# Reading a minibinder's interface with an Smr domain

The starting design is a 63-residue minibinder with two helices, and it has no reliably predicted position on its target, an Smr domain-containing protein from Betaproteobacteria. Every structure and outcome here is a computational prediction, not a laboratory measurement.

Target sequence: MNPSPMSWDIGADIEDEQSFLRGGVNPDLLRKLRRGQWTIQAELDLHHHTQDEAHEALSEFVRTARVADWRCVRIVHGKGLSSHMKIPVLRGKVRRWLQQKEEVLAYCEPRPNGGGSGAVLVLLRGAK

Starting binder: QKEEIEALKEPLKSFFRLLRKIEKKLKKAKKNGGDKDEIEDLENSKRSFEFAIKNIEKAIKAQ

Modelled complex:
Amino acid sequence: MNPSPMSWDIGADIEDEQSFLRGGVNPDLLRKLRRGQWTIQAELDLHHHTQDEAHEALSEFVRTARVADWRCVRIVHGKGLSSHMKIPVLRGKVRRWLQQKEEVLAYCEPRPNGGGSGAVLVLLRGAK
Amino acid sequence: QKEEIEALKEPLKSFFRLLRKIEKKLKKAKKNGGDKDEIEDLENSKRSFEFAIKNIEKAIKAQ
Repeated sequence: MNPSPMSWDIGADIEDEQSFLRGGVNPDLLRKLRRGQWTIQAELDLHHHTQDEAHEALSEFVRTARVADWRCVRIVHGKGLSSHMKIPVLRGKVRRWLQQKEEVLAYCEPRPNGGGSGAVLVLLRGAK
Repeated sequence: QKEEIEALKEPLKSFFRLLRKIEKKLKKAKKNGGDKDEIEDLENSKRSFEFAIKNIEKAIKAQ
């Protein structure tokens, strides 16, 4: 008479959104990304833009990276320490937009000296 | 080679358009008493798009 709670289902909602690895991608790539072992080839700072502006800029930036064969880029979206409603929305949305782009293999939060929670490091598919 | 250059023209146009939107916001903020923090934030945003444009232009030159 002890019905099981729904706890077996809890991981999906509280999983670590700090990092992402696309299915089938070598996990060592994410480990190297976390350690800062990729050269950052370009950076885009979105944190002063509206959601629509940031989405457009991100999409065009990823397109540019594919043509230029950039493998590792940094995207700054803001830490959200001083604004309760606006900042959580942009940070989460950038990560979701990145997951939706097939060009993105992995992302993670950079170490504090690389931007910390205000940025994301992104690893992209190589052109070759 | 022509295809790669053509593929970068749309991102370049898009970033110039967004840069112009930021410049308009910055001009209005300076003209009508936007506070110092708002102006600095807009200037940082302007620099971000200028940097992105530079990277695209570098990619065009590198082929």

Each mutant is compared with the parent sequence, the best design up to that point. Mutations are always in the binder, and target residues are identified as such.

## 1. S14→V

S14→V is predicted to strengthen binding. The binder now adopts a defined pose, with V14 on its first helix resting against target E56 and E60. Glutamates have nonpolar stems beneath their charged tips, which valine probably covers better than serine can. V14 joins the parent sequence.

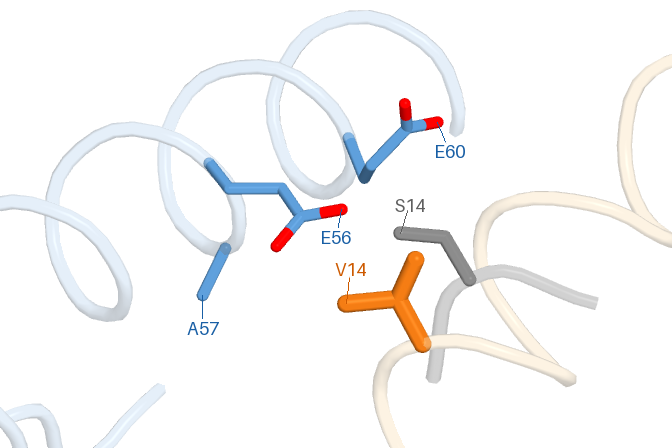
S14→V beside target E56, A57 and E60, with the old side chain gray, the new one orange and target residues blue. The close-ups each come from a single predicted structure, whose polar contacts are dashed; the description keeps to bonds found in a majority of the models.

## 2. R17→K/S45→T

R17→K/S45→T ranks worse and is dropped. Lysine preserves the salt bridge to target E56. Threonine preserves the hydrogen bond to target D45 and adds packing against target D45 and H48. These contacts do not explain the decline, and neither mutation can be singled out.

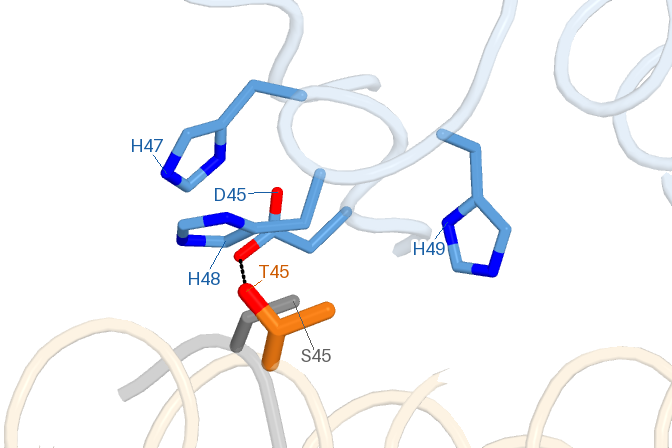
S45→T with target D45, H47, H48 and H49.

## 3. D41→E

With D41→E, predicted binding weakens. On the second helix, D41 hydrogen-bonds to target H47 and H48 and lies against target H48 and L81. Glutamate retains only the packing on H48. The charge is unchanged, so the extra carbon likely carries the carboxylate out of position. D41 stays.

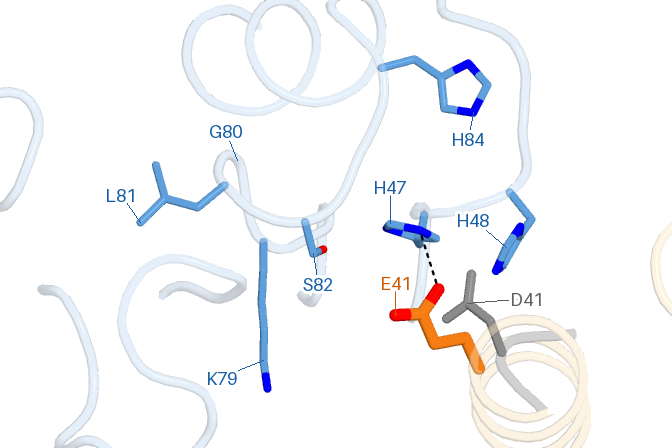
D41→E near target H47, H48, L81 and neighboring residues.

## 4. S48→E/I56→S

The mutant S48→E/I56→S ranks far worse, and its placement becomes uncertain. In the parent sequence, S48 hydrogen-bonds to the backbone of target D45, while I56 leans on target T64. A longer, negative side chain may be repelled by the acidic strand, and serine gives up isoleucine's nonpolar bulk. Either could be responsible, and neither is kept.

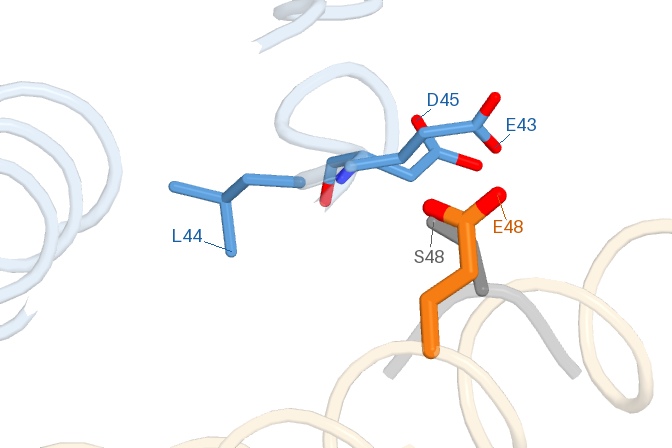
S48→E with target E43, L44 and D45.

## 5. E38→I

E38→I leaves the ranking about level. Neither side chain touches the target consistently, so exchanging a charge for a nonpolar group has no evident partner to affect. The parent sequence is unchanged.

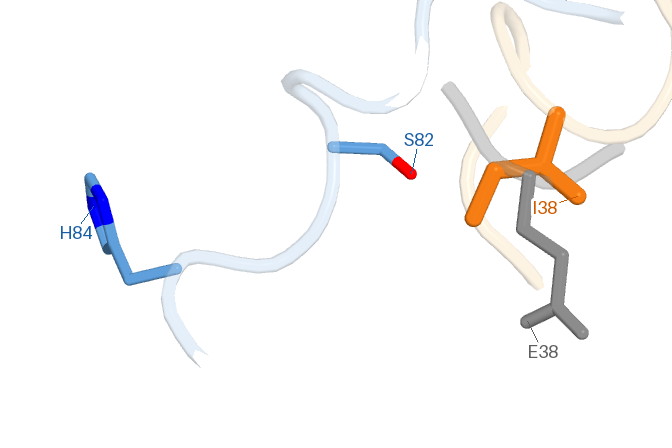
E38→I with target S82 and H84.

## 6. A59→D

For A59→D, predicted binding is essentially unchanged. Alanine sits against target A68, which aspartate only grazes. Elsewhere, binder S45 and F51 gain packing on target D45 and A42, respectively, while binder E4 loses target V67. These shifts may offset one another, and A59 remains.

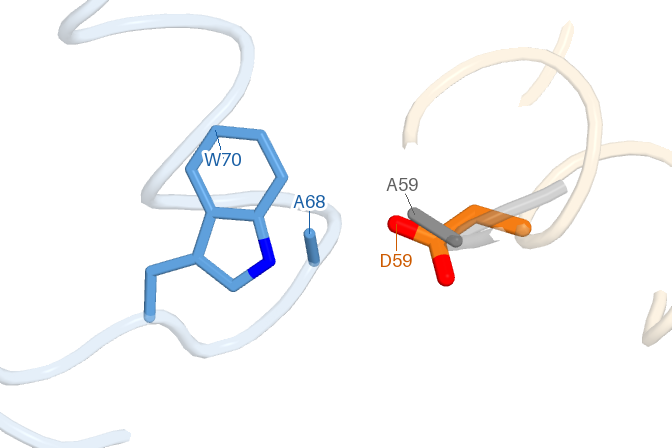
A59→D near target A68 and W70.

## 7. E4→M/L18→W

E4→M/L18→W is predicted to weaken binding, and the pose is no longer well defined. Binder E4 had rested on target V67, and binder L18 on target H49 and E53. Tryptophan may be too bulky for leucine's place, though the methionine could also contribute. Both are discarded.

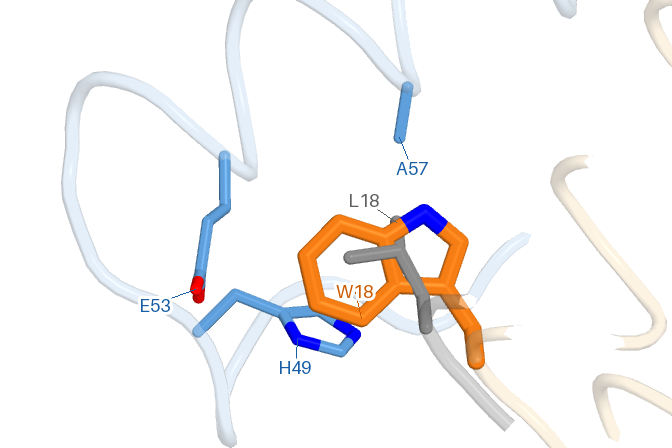
L18→W with target H49, E53 and A57.

## 8. L8→I/D41→Y

L8→I/D41→Y ranks below the parent sequence and is set aside. No dependable pose emerges. Isoleucine branches closer to the backbone than leucine, which may disturb packing on target T64 and V67. Tyrosine puts a large ring where a short carboxylate bonded to target H47 and H48. Their separate effects are unknown.

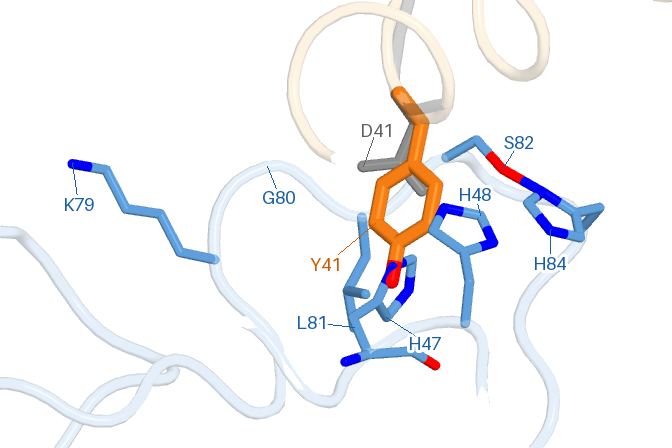
D41→Y, laid onto the earlier design's pose, near target H47, H48 and L81.

## 9. F49→Y/N55→Q

F49→Y/N55→Q ranks better, and both mutations are carried forward. Tyrosine keeps phenylalanine's packing on target L44, D45 and H49, and adds hydrogen bonds to target H49 and the backbone of target D45. Glutamine still lies against target W70 but lacks asparagine's bond to the backbone of target Q41. The new hydroxyl is a plausible source of the gain, although it is not tested alone.

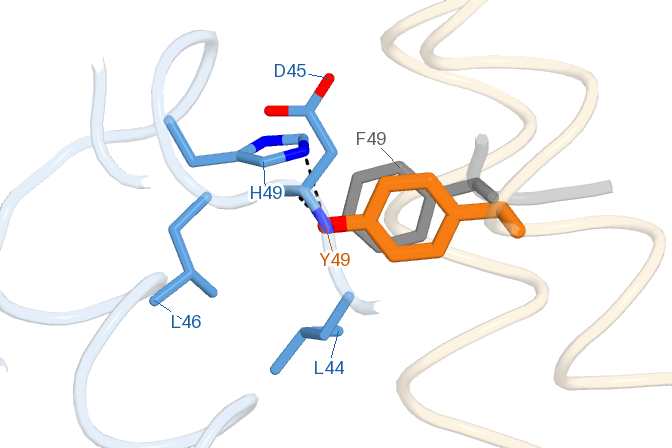
F49→Y with target L44, D45, L46 and H49.

## 10. L8→W/F15→K

Under L8→W/F15→K, predicted binding weakens sharply, and the binder has no clear placement. F15 had occupied a largely nonpolar patch formed by target L44, A57, E60 and F61, where burying lysine's charge would probably be costly. Tryptophan at position 8 may also crowd target T64 and V67. The parent sequence stands.

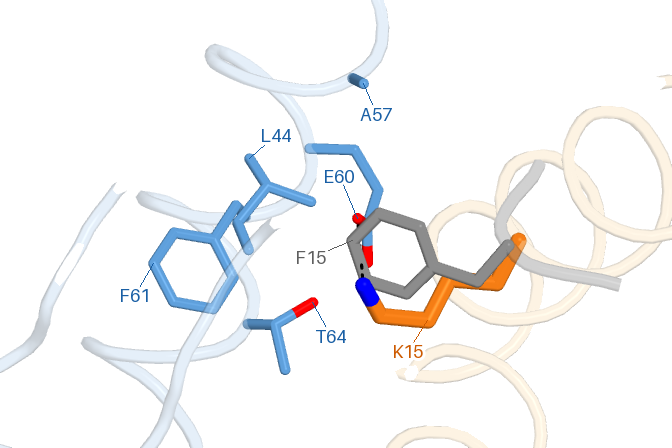
F15→K among target L44, A57, E60, F61 and T64.

## 11. E10→H/P11→A

E10→H/P11→A strengthens predicted binding and becomes the parent sequence. Binder E10 had held a negative charge near target E56 and E60, whereas histidine only brushes E60. Alanine keeps proline's contact with target E60 and also reaches target T64. Less repulsion and a more regular helix could both help.

Contacts shift elsewhere too. Binder S48 gains a hydrogen bond to target E43, and binder F51 and Q55 gain packing on the same strand region. Binder L8, V14 and F15 each lose part of their packing on the target helix.

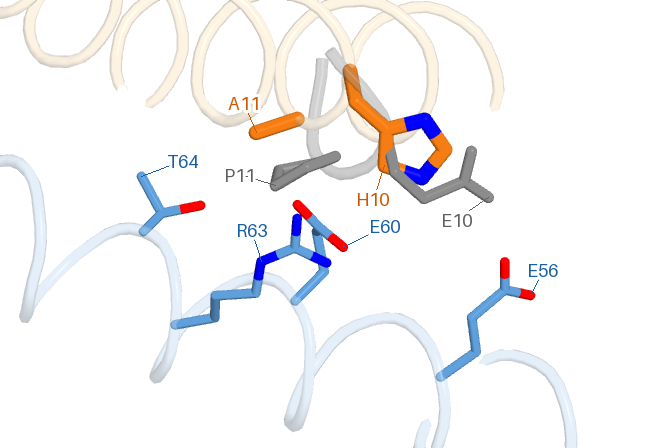
E10→H and P11→A with target E56, E60, R63 and T64.

## 12. A7→E/D41→E

The pair A7→E/D41→E ranks worse and is not retained. Where A7 skimmed target E60, glutamate lies against target R63 and V67 and forms a salt bridge with target R66. At position 41, hydrogen bonding to target H47 disappears, leaving a backbone-mediated bond to target H48. Binder L8, V14 and F15 recover their packing, but binder A11 loses its own, and binder S48 releases target E43. Mutant 3 makes D41→E the likelier cause.

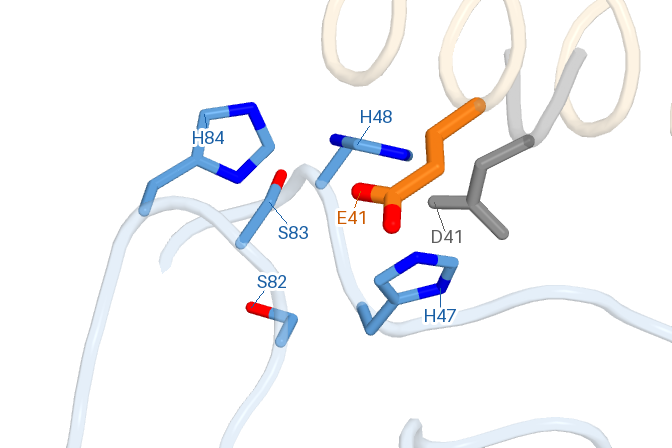
D41→E near target H47, H48, S82, S83 and H84.

## 13. A7→E

On its own, A7→E is predicted to strengthen binding, and it enters the parent sequence. The longer side chain exchanges a glancing touch on target E60 for packing on target V67. No salt bridge appears here, so reach may matter more than charge. This result also points to D41→E as the liability in mutant 12.

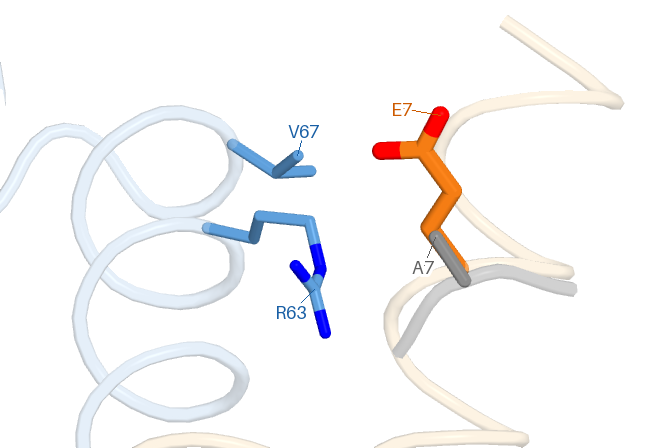
A7→E with target R63 and V67.

## 14. F51→I

F51→I ranks about the same, so phenylalanine stays. Its ring spans target Q41, A42 and E43, while isoleucine makes no lasting contact. On the first helix, binder L8, V14 and F15 gain packing as E7 and A11 lose it. The ring's contacts appear dispensable, or are offset by this rearrangement.

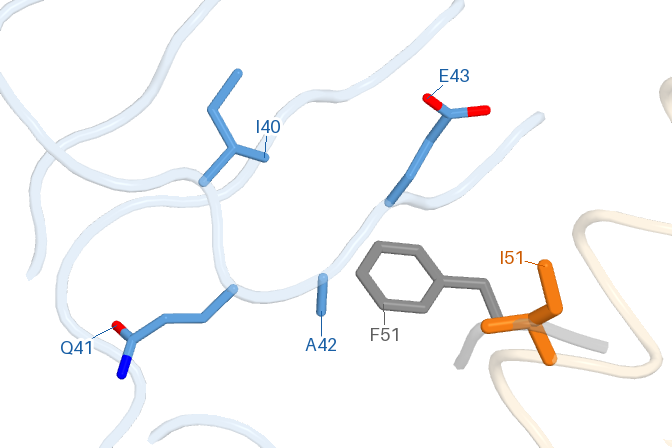
F51→I beside target I40, Q41, A42 and E43.

## 15. E38→I

Made in the current parent sequence, E38→I ranks better and is kept. Position 38 still has no consistent partner, and the only new contact is between binder F51 and target I40. The contacts offer no clear reason why a mutation that was neutral in mutant 5 now helps.

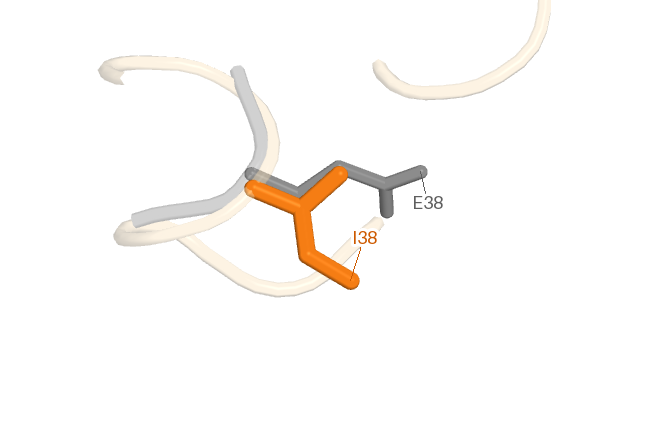
E38→I, with no target residue close enough to be drawn.

## 16. A52→L

A52→L is predicted to strengthen binding and is adopted. Alanine only skirts target E43 and W70, but leucine packs against target F61 and W70, probably filling space beside these aromatic rings. Binder E7 gains a salt bridge to target R66, binder H10 hydrogen-bonds to target E60, and binder L8 regains target T64. Binder A11, S45 and S48 give up some packing.

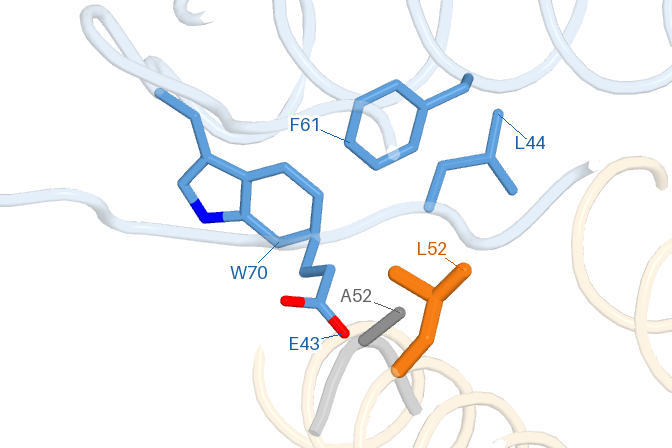
A52→L with target E43, L44, F61 and W70.

## The final design and what the target favors

Mutant 16 is the best design overall, ranking far above the start with a confidently predicted interface. It carries A7→E/E10→H/P11→A/S14→V/E38→I/F49→Y/A52→L/N55→Q.

Final binder: QKEEIEELKHALKVFFRLLRKIEKKLKKAKKNGGDKDIIEDLENSKRSYEFLIKQIEKAIKAQ

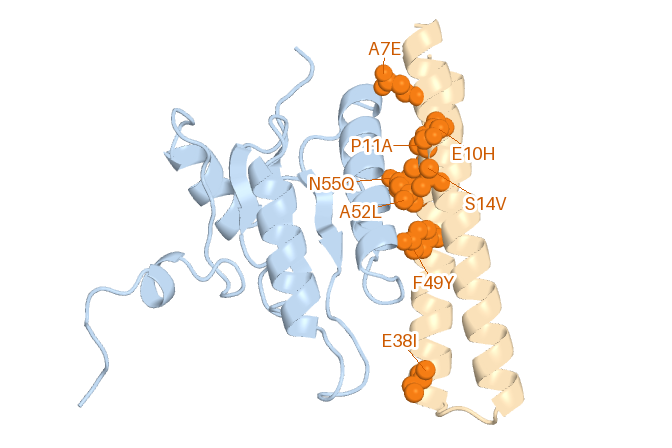
The final complex, with the target pale blue, the binder pale orange and side chains that differ from the start as orange spheres.

The predictions favor a nonpolar center. Binder F15 covers target L44, A57, E60 and F61, while binder L52 meets target F61 and W70. Around them, medium-sized hydrophobic residues at binder positions 8, 14, 18 and 56 pack along the target helix.

Along that helix's charged edge, they favor complementary partners: binder E7 for target R66, H10 for target E60, R17 for target E56 and K21 for target E53.

At the target's strand and histidine loop, the favored side chains offer well-placed hydrogen bonds. Binder D41 needs its short reach to target H47 and H48. Binder S45 and S48 supply small hydroxyl groups for target D45 and E43, and binder Y49 combines ring packing with bonds to target H49 and the D45 backbone.

The clearest change to avoid is lengthening D41. Evidence from paired mutations also argues, less firmly, against charge at binder position 15, acids at 10 or 48, tryptophan at 8 or 18, and a small polar residue at 56.